# Fitting a nanobody to a Pseudomonas PrtN family protein

The surface covered by this nanobody was a patchwork of helices and loops on a pyocin activator PrtN family protein from Pseudomonas. It mixed aromatic and aliphatic side chains with charged and polar ones. All structures and outcomes described here came from computation, and none was measured in an experiment.

Target sequence: MITTLERLTAKHNKEVLTLTEVREEYFQGITTKHLQRLMREGKVTLKVTQPYPGRRAPKVVHLADLADWLDELANSNKPAAHQAA

Starting nanobody: QVQLVESGGGLVQAGGSLRLSCAASGSVRGIFMKGWYRQAPGKERELVAAIRNSGRINYADSVKGRFTISRDNAKNTVYLQMNSLKPEDTAVYYCNFLRLRLSPKYLIEKDYWGKGTPVTVSS

Co-folded model of the target and the binder:
Amino acid sequence: MITTLERLTAKHNKEVLTLTEVREEYFQGITTKHLQRLMREGKVTLKVTQPYPGRRAPKVVHLADLADWLDELANSNKPAAHQAA
Amino acid sequence: QVQLVESGGGLVQAGGSLRLSCAASGSVRGIFMKGWYRQAPGKERELVAAIRNSGRINYADSVKGRFTISRDNAKNTVYLQMNSLKPEDTAVYYCNFLRLRLSPKYLIEKDYWGKGTPVTVSS
Repeated sequence: MITTLERLTAKHNKEVLTLTEVREEYFQGITTKHLQRLMREGKVTLKVTQPYPGRRAPKVVHLADLADWLDELANSNKPAAHQAA
Repeated sequence: QVQLVESGGGLVQAGGSLRLSCAASGSVRGIFMKGWYRQAPGKERELVAAIRNSGRINYADSVKGRFTISRDNAKNTVYLQMNSLKPEDTAVYYCNFLRLRLSPKYLIEKDYWGKGTPVTVSS
């Protein structure tokens, strides 16, 4: 069985996506501003980093962090028999 | 539908403690995150503490080391232990359960909120 990270790597063929790319691929029903609001409110806990300091540095998401978040989300939707207390 | 009932708020002197509880009824399938938000007069609602279904916990910087979030999944209840309270912690505290689902490329999100429980910390 292929891991989520392996699927994302094969799909995107890189290790890092910009926040804009993540929005376009996984959050098509909301704007980038809306997504950022959800992150500020703590509702989307996806880790976002900047490769260098500065207000103009791009905001990026490592595929490993995206994979972890997607797996966490999928586990929350599994039947109760599969959920650890 | 999920219905949330908070309890445990009130008036306390600075340095004191309170324990908030939030009991959920209804279907909790698909709940990704449970937590506490607060809103002081004239301010935006802010995250205080959240616990994800995985067990990962996040705290606001202003409450780290003083507040502890915990849960009892058998009772569908989430708790917030608030120690070393300061006047700056005065707010209405809201319980939130967040259902998230990714439907191929669309995030489907639904918040459930309690009515809020006031906490006042006097100096």

Residues are numbered sequentially along each chain, not by an antibody scheme. Each round made one or more replacements in the parent, meaning the best design up to that point, and compared the variant with it.

## Round 1: position 54

Replacing S with T at position 54, in the binder's CDR2, left predicted binding about the same. Threonine keeps the hydroxyl of serine and adds a methyl group. Neither the starting design nor the variant could be placed reliably on the target, so there were no contacts to compare. The starting design remained the parent.

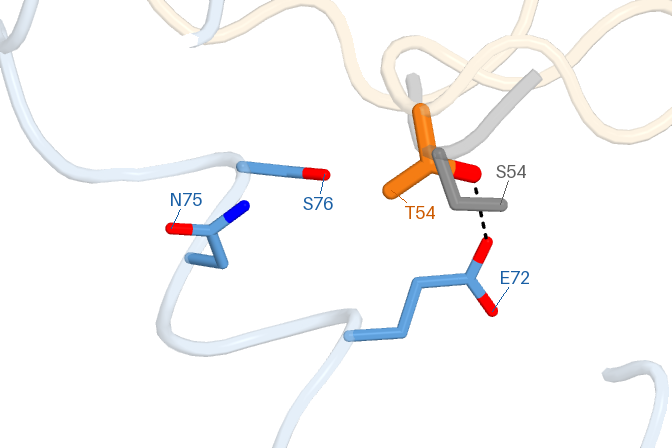
S to T at position 54 near target E72, N75 and S76, with the old side chain gray, the new one orange and target residues blue. Here and below, any dashes link polar atoms that lie close in one sampled model; a bond that most other predictions lack is treated as absent in the text.

## Round 2: position 100

L to V at position 100, in CDR3, gave a poorer predicted binder. Valine is shorter than leucine and might have offered less hydrophobic surface, but with the binding geometry still uncertain, that was only a guess. The parent kept L100.

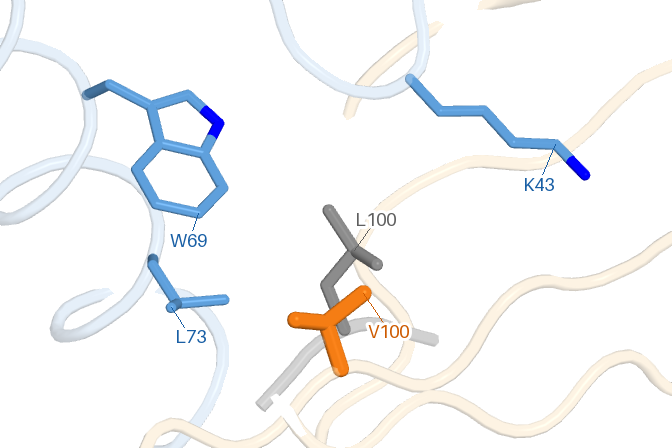
L to V at position 100, with target K43, W69 and L73.

## Round 3: position 100

With L to N at position 100, the design was predicted to bind worse. Asparagine is close to leucine in size but polar. Together with round 2, this suggested that both reach and hydrophobicity mattered here, although no dependable model of the complex could confirm it. L100 stayed.

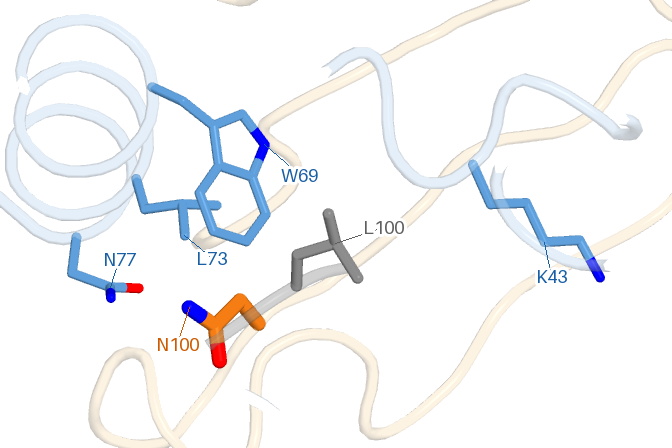
L to N at position 100, with target K43, W69, L73 and N77.

## Round 4: position 98

L to I at position 98, in CDR3, produced a better predicted binder. The nanobody now had a credible placement, with I98 resting against target K43. Lysine has a long hydrocarbon stem beneath its charged tip, which can suit an aliphatic neighbour. Isoleucine branches nearer the backbone than leucine and may have fitted that stem better or steadied the loop. This variant became the parent.

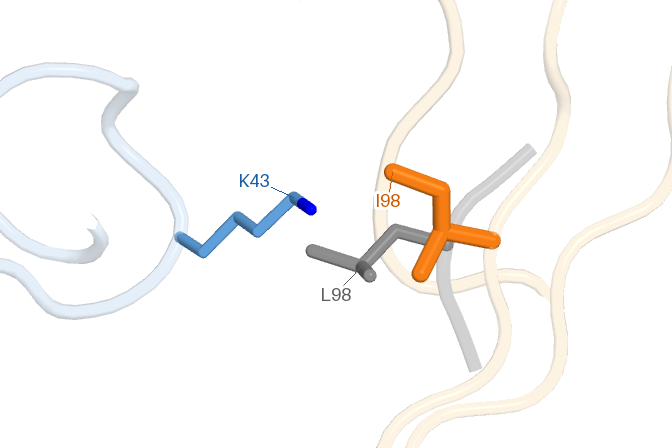
L to I at position 98, with target K43.

## Round 5: positions 29, 31, 58 and 107

Four replacements came together: R to S at position 29, I to N at position 31, N to R at position 58 and L to W at position 107. The variant was predicted to bind far worse, and it lost its defined placement.

In the parent, binder R29 and I31 in CDR1 had only grazed target A80 and S76, respectively, while N58 in CDR2 had brushed target R40, E41 and G42. Binder L107 in CDR3 had the most substantial contacts, against target F27 and W69. Tryptophan may have been too bulky there, but no single replacement could be blamed. All four were dropped.

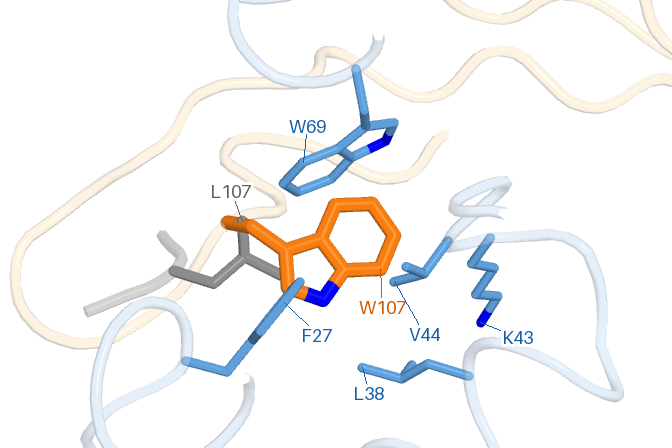
L to W at position 107, with target F27, L38, K43, V44 and W69.

## Round 6: positions 52 and 104

The pairing of R to F at position 52 with P to G at position 104 was predicted to bind better. Binder R52, in CDR2, had formed hydrogen bonds to target T45 and the backbone of G42, plus a salt bridge with E72. F52 simply lay against T45, but binder R56 took over the T45 hydrogen bond and the E72 salt bridge. The interface thus kept an arginine at this acidic spot while adding an aromatic contact.

Elsewhere, binder E109 traded a salt bridge with target K43 for a hydrogen bond to target H34. Position 104 had no lasting contact as either residue, though glycine may have let CDR3 relax. The two effects could not be separated, and both replacements were carried forward.

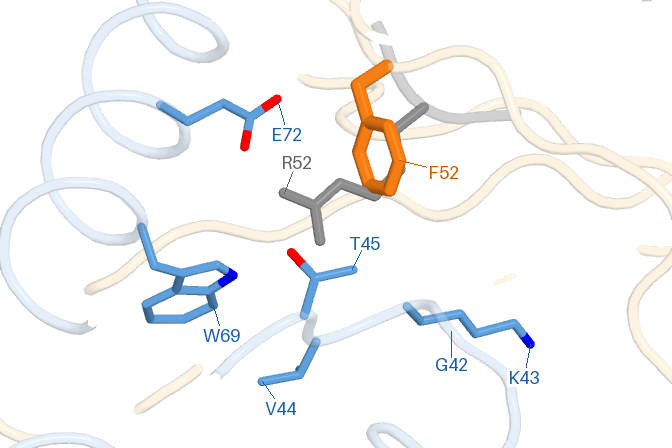
R to F at position 52, with target G42, K43, V44, T45, W69 and E72.

## Round 7: positions 33, 57, 106 and 107

This round combined M to L at position 33, I to L at position 57, Y to R at position 106 and L to F at position 107. The result was a better predicted binder.

Binder L107 had leaned only on target F27, whereas F107 reached F27, I30 and L38 and made a backbone-to-backbone hydrogen bond with Q28. A flat, nonpolar ring plausibly suited this hydrophobic cluster. The other positions added little visible contact. Binder M33 had packed against target K43, while L33 only skimmed G42 and K43. Binder Y106 had rested on target Q28 and G29, while R106 just brushed Q28. Position 57 had no persistent contact before or after. F107 was the likeliest contributor, but it was not tested alone, and all four replacements entered the parent.

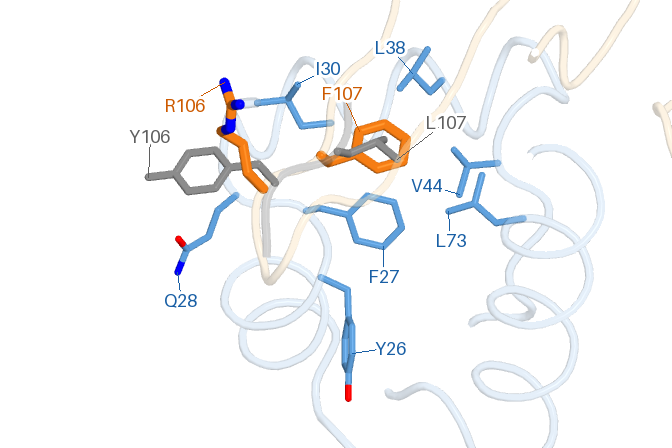
L to F at position 107 and Y to R at position 106, with target Y26, F27, Q28, I30, L38, V44 and L73.

## Round 8: position 29

On its own, R to S at position 29 made no clear difference to predicted binding. Neither side chain held a contact with the target, although binder R101 gained one with target N77. This hinted that S29 had not caused the decline in round 5, albeit in a different parent. R29 was retained.

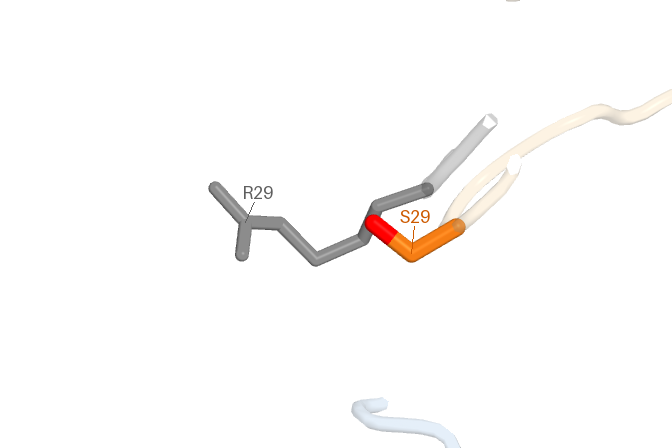
R to S at position 29, with no target residue close enough to be drawn.

## Round 9: positions 32 and 111

F to L at position 32, together with D to Y at position 111, gave a far poorer predicted binder that could no longer be positioned with confidence. Binder F32, in CDR1, had spread across W69, E72, L73 and S76 on a target helix. Binder D111, in CDR3, had formed a salt bridge with target K43. Leucine offers less surface than the ring, and tyrosine lacks the negative charge, so either replacement or both could have been responsible. The parent was unchanged.

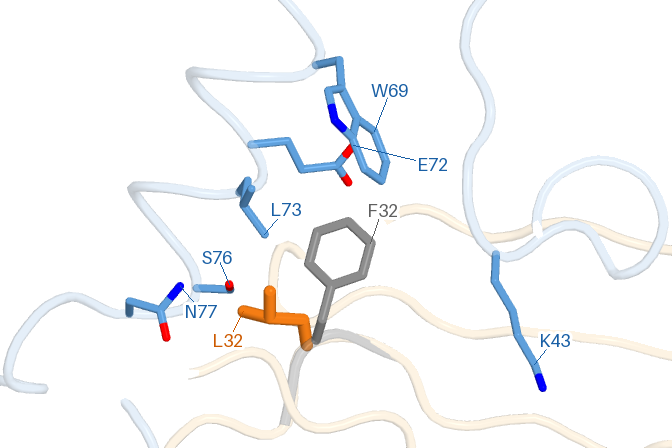
F to L at position 32, with the variant laid onto the earlier design's pose beside target K43, W69, E72, L73, S76 and N77.

## Round 10: positions 58 and 102

The variant carrying N to L at position 58 and L to R at position 102 was predicted to bind far worse. Position 58 stayed marginal, going from light contact with target G42 and T45 to G42 alone. Binder L102 had packed against target Y26. R102 kept that contact, added L70 and L73, and hydrogen-bonded to the Y26 backbone.

Those additions put a charge among hydrophobic residues, which may have been costly. Binder Y37 also lost its packing on target K43, and binder N96 lost its hydrogen bond to the same lysine. The blame could not be divided, and neither replacement was kept.

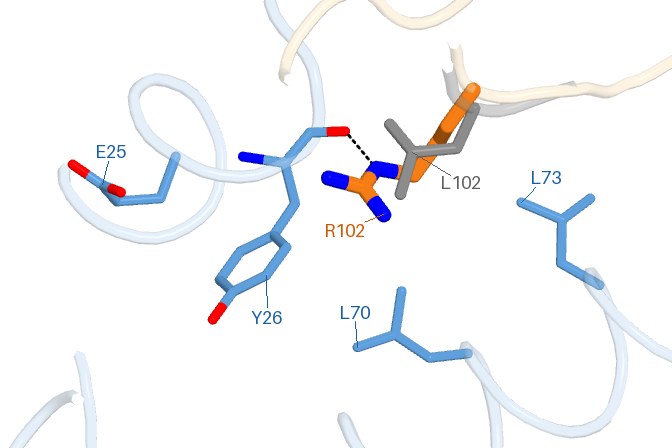
L to R at position 102, with target E25, Y26, L70 and L73.

## Round 11: position 32

F to Y at position 32 made the nanobody a poorer predicted binder. The ring still lay on target E72, L73 and S76, and the tyrosine formed hydrogen bonds to W69 and E72, but the packing against W69 was gone. A hydroxyl must shed water to enter an interface, and the new bonds may not have repaid that cost and the lost packing. F32 stayed.

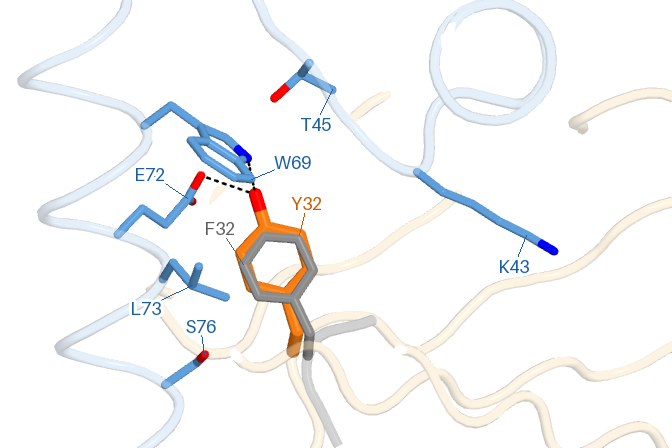
F to Y at position 32, with target K43, T45, W69, E72, L73 and S76.

## Round 12: position 101

After R to H at position 101, in CDR3, the design was predicted to bind worse. Both residues made only glancing contact with target L73 and N77, so the contacts did not explain the difference. The parent kept R101.

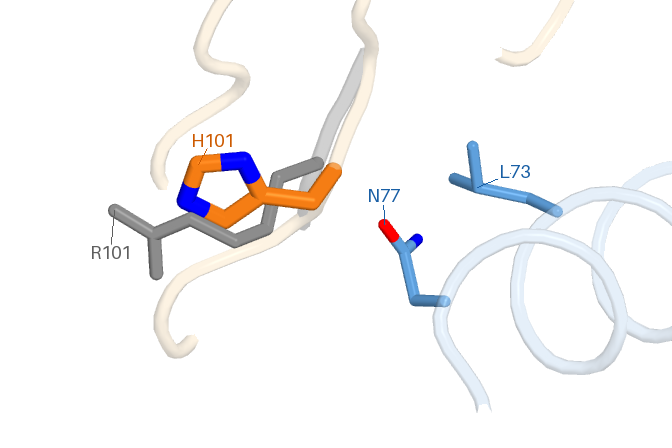
R to H at position 101, with target L73 and N77.

## Round 13: position 105

A poorer predicted binder came from K to Y at position 105, in CDR3. Binder K105 had packed against target E25 and Q28, with a salt bridge to E25 and a backbone-to-backbone hydrogen bond to Q28. Y105 exchanged all of this for packing on target Y26. One aromatic contact apparently could not make up for the charge pair and the backbone anchor, and K105 was retained.

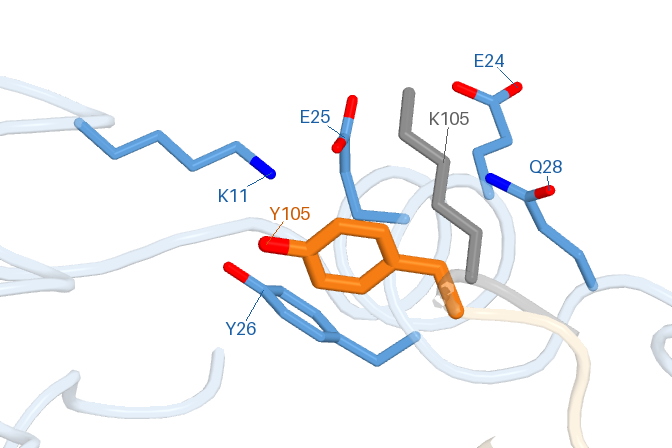
K to Y at position 105, with target K11, E24, E25, Y26 and Q28.

## Round 14: position 102

Predicted binding was essentially unchanged by L to I at position 102. Isoleucine preserved the contact with target Y26 and added one with L73. This spot seemed to accept either aliphatic shape, and, as in round 10, touching more residues brought no advantage. L102 remained in the parent.

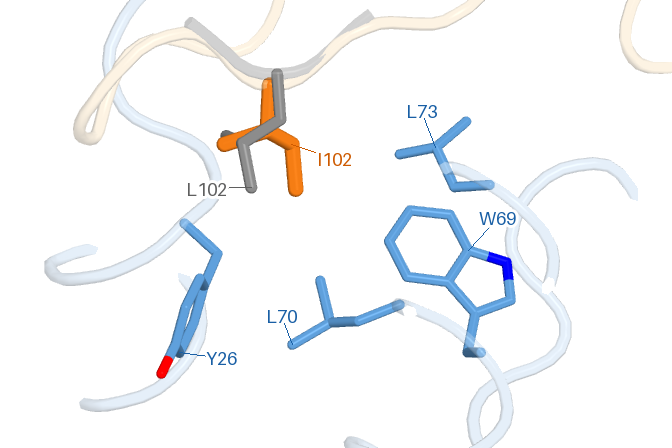
L to I at position 102, with target Y26, W69, L70 and L73.

## Round 15: position 30

With G to R at position 30, in CDR1, the nanobody was predicted to bind better. Glycine, which has no side chain, had scarcely reached target S76 and N77. Arginine packed against N77, and its long, water-compatible side chain probably suited this polar end of the helix. No salt bridge appeared, so added contact was the simpler explanation. This variant became the parent.

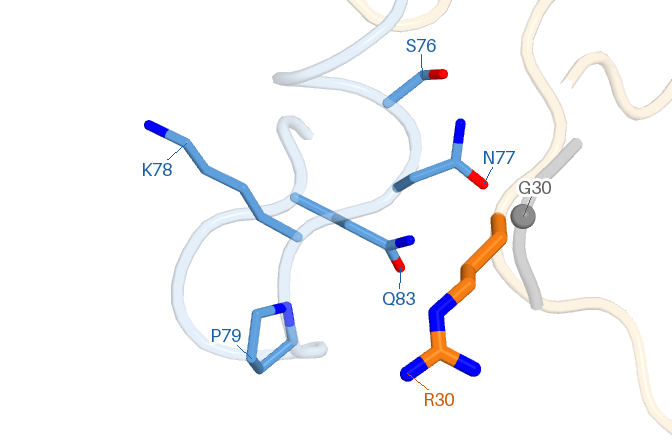
G to R at position 30, with target S76, N77, K78, P79 and Q83.

## Round 16: position 109

E to Y at position 109, in CDR3, yielded a far poorer predicted binder. Binder E109 had hydrogen-bonded to target H34 and packed against L38. Y109 kept the L38 contact but hydrogen-bonded to target K43 instead, while binder L33 lost its packing on K43 and binder L102 gained contact with target L73. Losing the H34 bond and the negative charge, and perhaps crowding the lysine, probably outweighed the gains. The replacement was discarded.

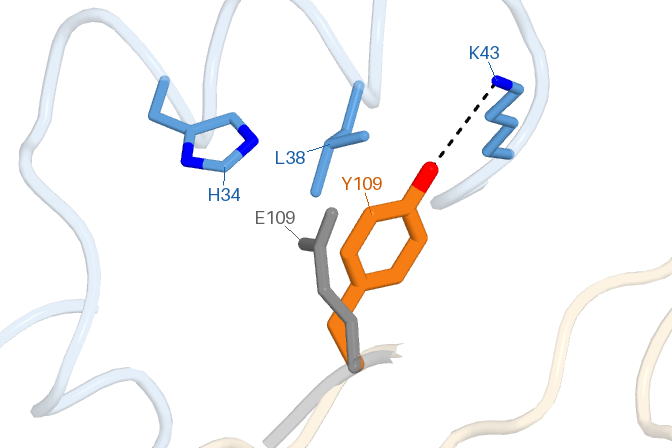
E to Y at position 109, with target H34, L38 and K43.

## The best design

The parent from round 15 was the best overall. It was predicted to bind far better than the starting nanobody and had a confidently modelled interface. Its new residues were R30, L33, F52, L57, I98, G104, R106 and F107.

Final nanobody: QVQLVESGGGLVQAGGSLRLSCAASGSVRRIFLKGWYRQAPGKERELVAAIFNSGRLNYADSVKGRFTISRDNAKNTVYLQMNSLKPEDTAVYYCNFIRLRLSGKRFIEKDYWGKGTPVTVSS

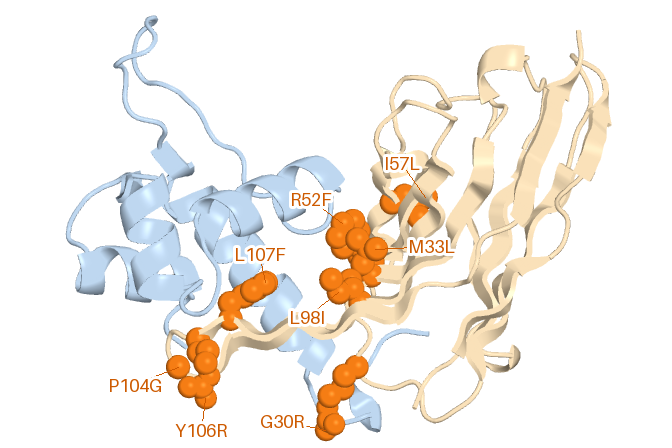
The whole final complex, with the target pale blue, the binder pale orange and the side chains that differ from the start shown as orange spheres.

## What this target wants from a binder

The predictions favored a close-fitting surround for target K43. Binder L33, I98 and framework Y37 packed against it, N96 supplied a hydrogen bond and D111 the opposite charge. Nearby, binder E109 bonded to target H34.

They also favored phenylalanine on two patches: binder F32 on target E72, L73 and S76, and binder F107 on target F27, I30, L38 and W69, although F107 arrived with other replacements. Aliphatic side chains suited binder positions 100 and 102, with leucine preferred at 100 and either leucine or isoleucine facing target Y26 from 102.

Positive charges matched the target's acids, binder K105 with E25 and binder R56 with E72, where binder F52 and S54 added support. The backbones of binder K105 and F107 paired with target Q28, and binder R30 extended the interface to target N77.

The predictions argued against tyrosine at binder positions 32, 105 and 109, valine or asparagine at 100, and histidine at 101. Less certainly, they warned against arginine at 102 and against removing the acid at 111. Above all, they favored keeping the existing packing and charge pairs over trading them for new hydrogen bonds or extra bulk.